# Designing a minibinder against a DUF3472 protein

The target is a protein containing the DUF3472 domain. Its site spans several strands, the neighboring loops and a short helical stretch, and it faces a helical binder of 94 residues. All structures and binding outcomes here are computed predictions, not measurements.

Target sequence: MKYYKTGLLIAGLSGCLMAHAATPSMSWKVSTTQPLNEITFGLQINAAAPKDEFYFANQFGFTGGGGIGYTGIQPTVNTPDGKSQFMVLFSSFRKDSIARNENCKGGADGSPSGVTCRKYVPGAPGDTFLFDVKKEGNLMTGTAINQTTGRKDIIGQWEVGDSAGSLAGSQVSWIENYKMNSSSFKLTCDNKGWPYYEVKFLTPVGNGGTAAGSISGLNHGSDSCPGAITWTTDSSGTLVKGGYK

Starting binder: MDEEKVGRLARILMINVEVALNENYTLEEYKEVFKQLIDIMEKILEVMKGTEEGEEYQEFLEAVKNNVTDLTEEEYRALLEILKEYFEENFLSR

Each variant makes swaps in the template, the best binder so far, and is compared with it.

## Helix 1 and the target's acidic patch

The first variant pairs Arg8Ala with Glu32Gln. Arg8 forms salt bridges with target Asp109 and Glu176, while Glu32 only grazes the site. The pair is predicted to diminish binding. The binder shifts, Gln32 hydrogen-bonds to the backbone of target Phe62, and Ala8 touches only target Asn181. The lost charge pairing is the likely cost.

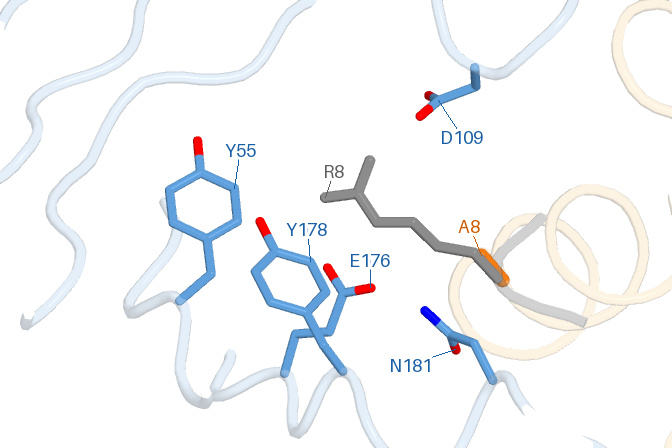
Arg8Ala near target Asp109 and Glu176, with the old side chain gray, the new one orange and target residues blue. Dashes in these pictures mark polar contacts in a single prediction; some don't hold up in repeat predictions, and the text doesn't count them.

Arg8Gln replaces the same arginine, together with Glu18Pro at a residue that brushes target Asn219. This is a far poorer predicted binder. Gln8 hydrogen-bonds to target Glu176 but cannot form salt bridges, and the binder moves. Proline probably adds to the damage by disrupting helix 1.

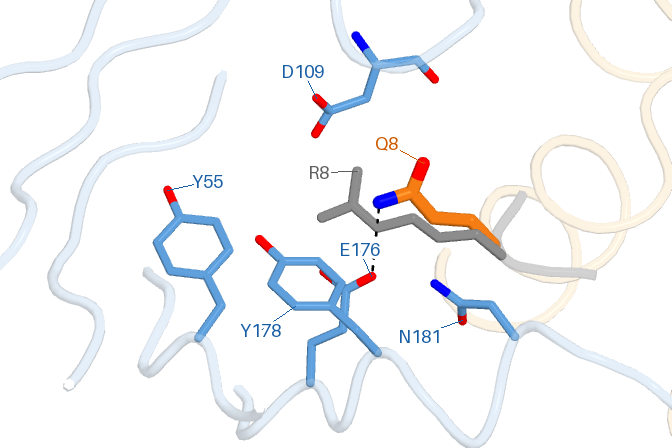
Arg8Gln beside target Asp109, Glu176 and Asn181.

Gly7Leu comes with Ala78Glu. Gly7 scarcely reaches target Asn181, and Ala78 has no lasting target contact. The predicted effect is positive, and this becomes the template. Leu7 rests against Asn181, Glu78 stays off the interface, and the repositioned binder gains hydrogen bonds from helix 2 to the backbone of target Phe62 and Thr63. Leucine may add packing and steady the helix, though neither swap is tested alone.

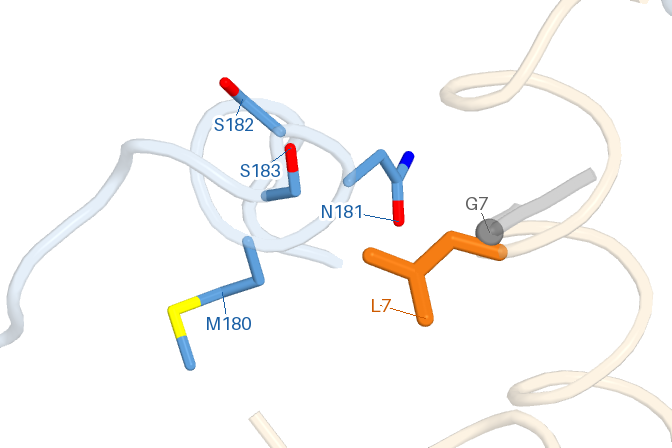
Gly7Leu beside target Met180, Asn181, Ser182 and Ser183.

## Helix 2 and the loop before it

Tyr25Ala and Glu46Ala shorten two side chains. Tyr25 lightly touches target Lys29 and Ser170, whereas Glu46 forms a salt bridge with target Lys95 and hydrogen bonds with target Ser111 and Ser113. Predicted binding diminishes. Neither alanine holds a contact, and losing the glutamate's polar network seems the larger cost.

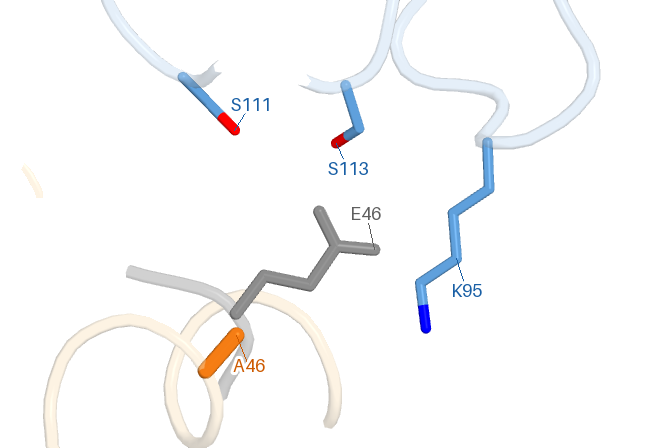
Glu46Ala with target Lys95, Ser111 and Ser113.

Glu23Gln and Glu75Gln each remove a charge. Glu23 hydrogen-bonds to target Ser27, and Glu75 lies off the interface. The predicted effect is neutral, so the template stays. In a shifted arrangement, Gln23 still leans on Ser27 but hydrogen-bonds to target Ser216, suggesting that a neutral polar group suffices.

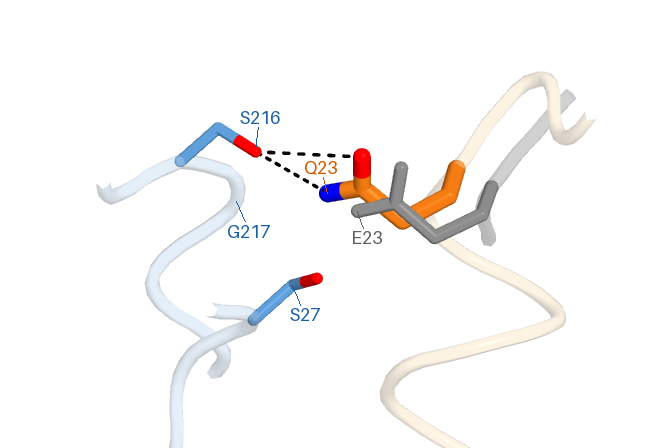
Glu23Gln among target Ser27, Ser216 and Gly217.

## The face of helix 1

Lys5His is combined with Leu9Ile. Lys5 lies against target Asp109 and Gly110, and Leu9 against target Phe93. The result is a better predicted binder and the new template. His5 retains the lysine's contacts, Ile9 reaches Asp109 as well as Phe93, and binder Glu3 gains a hydrogen bond to target Ser183. A snugger fit is plausible, but the credit cannot be divided.

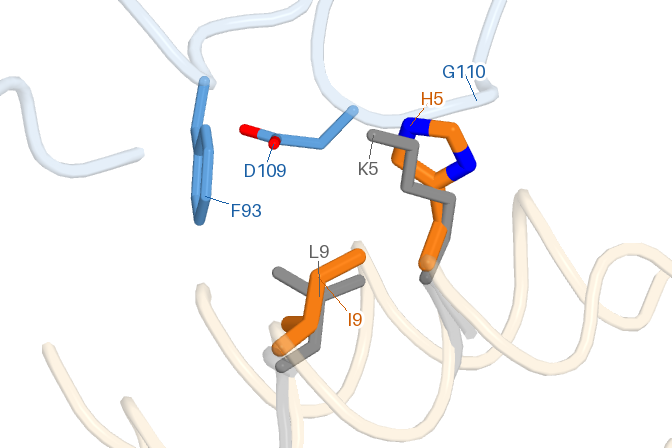
Lys5His and Leu9Ile near target Phe93, Asp109 and Gly110.

Next come Ile15Phe and Asn16Leu. Ile15 sits on target Thr23, Ser25, Val172 and Trp174, while Asn16 hydrogen-bonds to target Gln59. The predicted effect is negative. Phe15 keeps the same neighbors, and Leu16 touches target Gln171 but cannot replace the hydrogen bond. That loss may explain the result, although the bulkier ring could contribute.

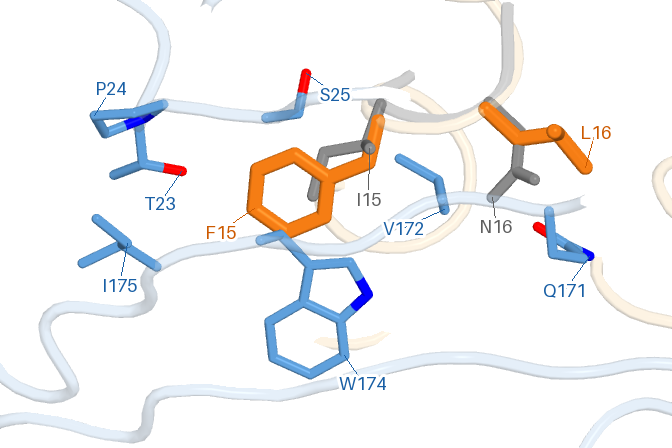
Ile15Phe and Asn16Leu with target Thr23, Ser25, Gln171, Val172 and Trp174.

## Along helix 2

Glu18Met, at the marginal contact with target Asn219, accompanies Gln36Tyr. Gln36 hydrogen-bonds to the backbone of target Phe62 and nestles against target Ile68 and Gln171. Predicted binding is about the same. Tyr36 reproduces those contacts and Met18 makes none, so there appears to be room for a ring at 36 without a clear reward.

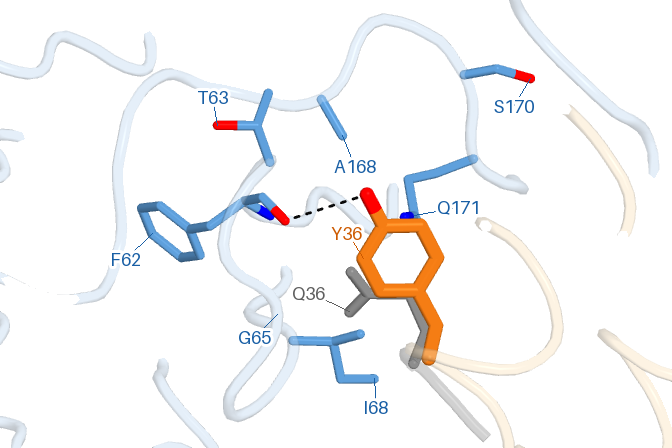
Gln36Tyr beside target Phe62, Ile68 and Gln171.

Glu29Gln and Glu46His replace the salt-bridge partners of target Lys29 and Lys95, respectively. The variant is a poorer predicted binder. Gln29 loses contact, although binder Glu23 takes over the pairing with Lys29. His46 hydrogen-bonds to target Ser111 and touches target Pro112, but leaves Lys95. As with alanine, the missing charge at 46 is a likely cause.

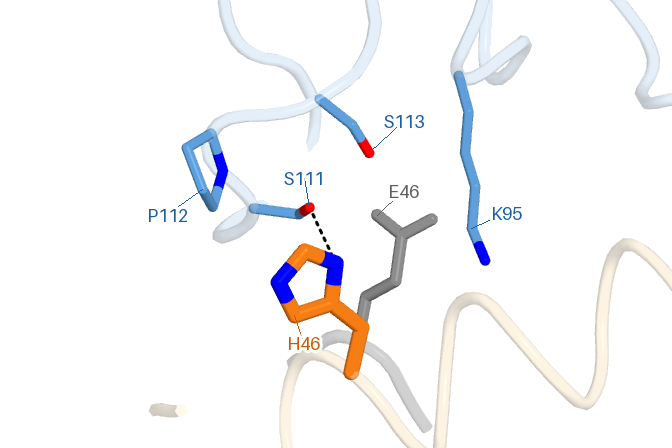
Glu46His with target Lys95, Ser111, Pro112 and Ser113.

## The binder's ends and the rim of the site

His5Gln alters the residue lying on target Asp109 and Gly110, and Glu88Ile alters one with no stable contact. Predicted binding hardly changes. Gln5 keeps both neighbors, while Ile88 just skims target Ala19 and Ala21. Position 5 evidently does not need a histidine ring.

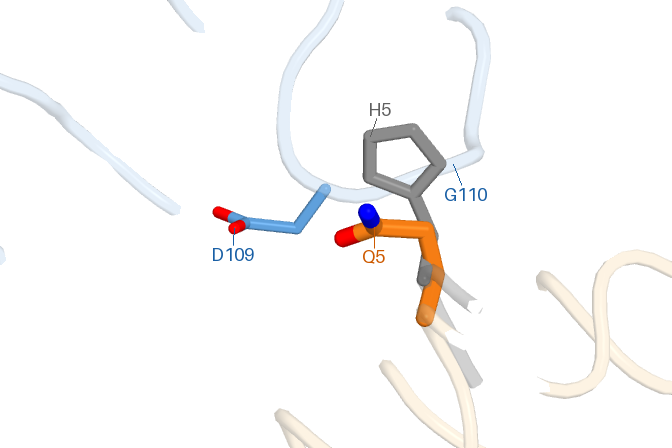
His5Gln beside target Asp109 and Gly110.

Glu18Asp shortens the side chain near target Asn219, and Arg94Pro replaces the terminal residue, which hydrogen-bonds to the backbone of target Phe185. The predicted effect is negligible. Pro94 loses contact, while the backbone of Asp18 hydrogen-bonds to Asn219. Either these changes offset each other or both matter little.

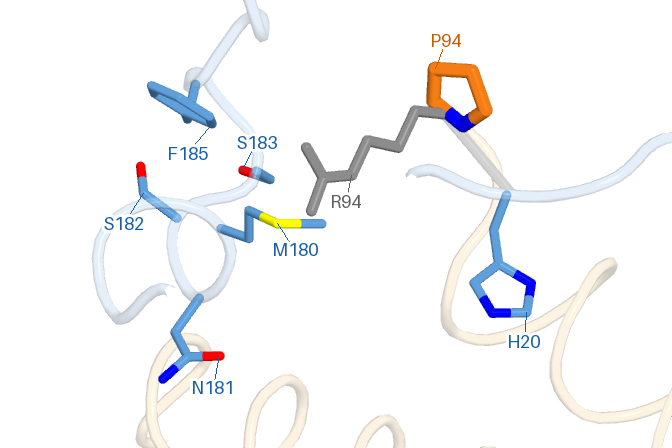
Arg94Pro near target His20, Ser183 and Phe185.

Glu29Asp shortens the partner of target Lys29, alongside Glu85Ser away from the interface. The variant is predicted to bind about as well as the template. Asp29 preserves the salt bridge and Ser85 makes no contact, so either acid seems able to reach the lysine.

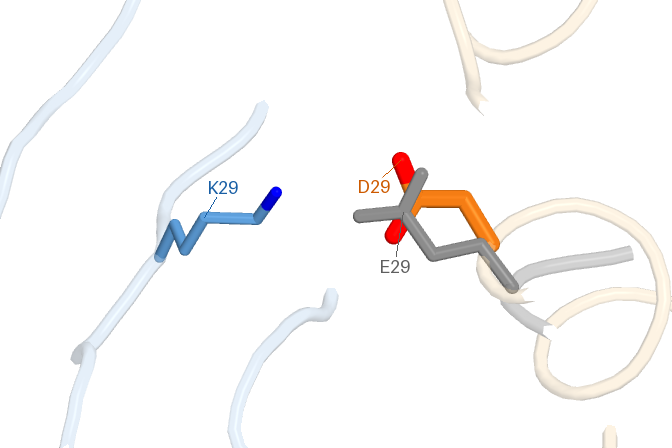
Glu29Asp with target Lys29.

## The target's strands and their surroundings

Ile12Gln and Val19Thr put polar groups at nonpolar positions. Ile12 rests on target Trp174, and Val19 on target Ser27 and Val172. Together they are predicted to diminish binding. Both replacements keep those neighbors and Gln12 adds target Phe93, but hydrogen bonds from binder Arg8 to target Tyr70 and binder Asn22 to target Asn219 disappear, while Arg8 gains one to target Tyr178. Burying polar groups against hydrophobic side chains probably carries a penalty.

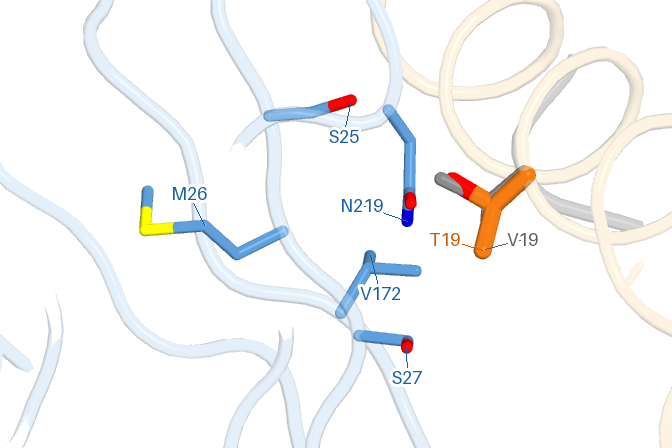
Val19Thr among target Ser25, Ser27 and Val172.

Glu32Asp changes a residue touching target Ala168, and Glu89Met one without a persistent contact. Predicted binding stays roughly level. Asp32 loses its contact, while Met89 meets target Leu13 and other parts of the binder pick up the target's N-terminal segment. These additions bring no evident net benefit, perhaps because that segment is mobile.

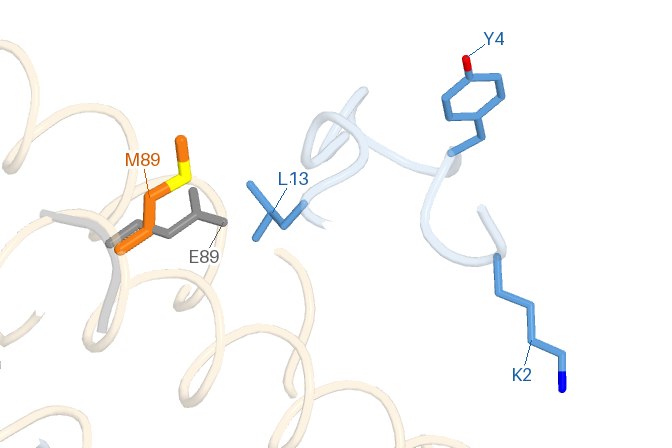
Glu89Met near target Lys2, Tyr4 and Leu13.

Gln36Ser trims the side chain contacting target Phe62, Ile68 and Gln171, while Leu92His changes one that grazes target His20. The predicted effect is again neutral. Ser36 hydrogen-bonds to Gln171 and gives up the other contacts, and His92 brushes target Leu17. Taken with the tyrosine variant, this suggests that size matters little at 36.

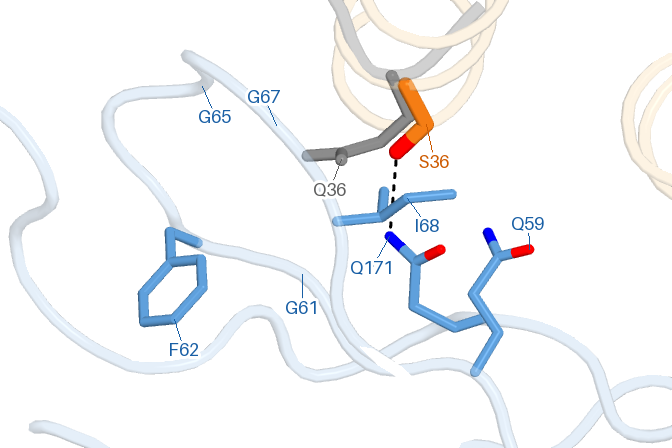
Gln36Ser with target Phe62, Ile68 and Gln171.

## What the target wants

The best design carries Lys5His, Gly7Leu, Leu9Ile and Ala78Glu. It is a better predicted binder than the start, with a confidently modelled interface.

Final binder: MDEEHVLRIARILMINVEVALNENYTLEEYKEVFKQLIDIMEKILEVMKGTEEGEEYQEFLEAVKNNVTDLTEEEYRELLEILKEYFEENFLSR

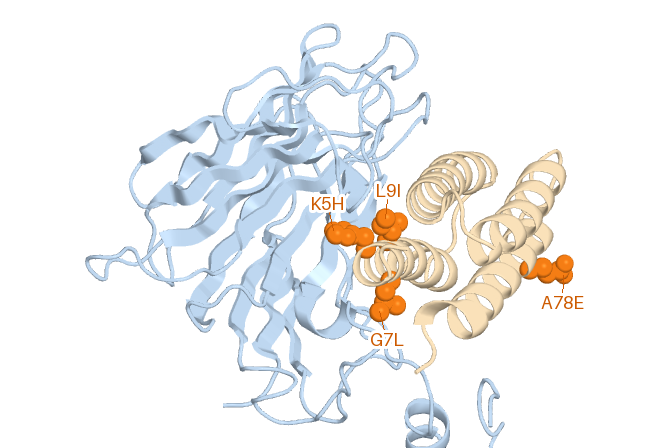
The final complex, with the target pale blue, the binder pale orange and side chains that differ from the start as orange spheres.

Because the swaps come in pairs, individual roles remain inferences. The predictions favor charge pairing from both main helices: Arg8 against target Asp109 and Glu176, and Glu46 against target Lys95. Either acid at binder position 29 can serve target Lys29.

Along helix 1, they favor aliphatic side chains: Leu7 by target Asn181, Ile9 on target Phe93, and Ile12, Ile15 and Val19 over target Trp174 and Val172. Among these, Asn16 supplies a polar partner for target Gln59. Binder Arg11, Asp39 and Lys43 also hydrogen-bond to the target backbone, but their importance is untested.

Binder positions 5, 23 and 36 appear flexible in their demands, as does 18 apart from proline. The predictions argue against neutralizing 8 or 46, placing proline within helix 1, making 12 and 19 polar, or putting larger hydrophobic residues at 15 and 16 together.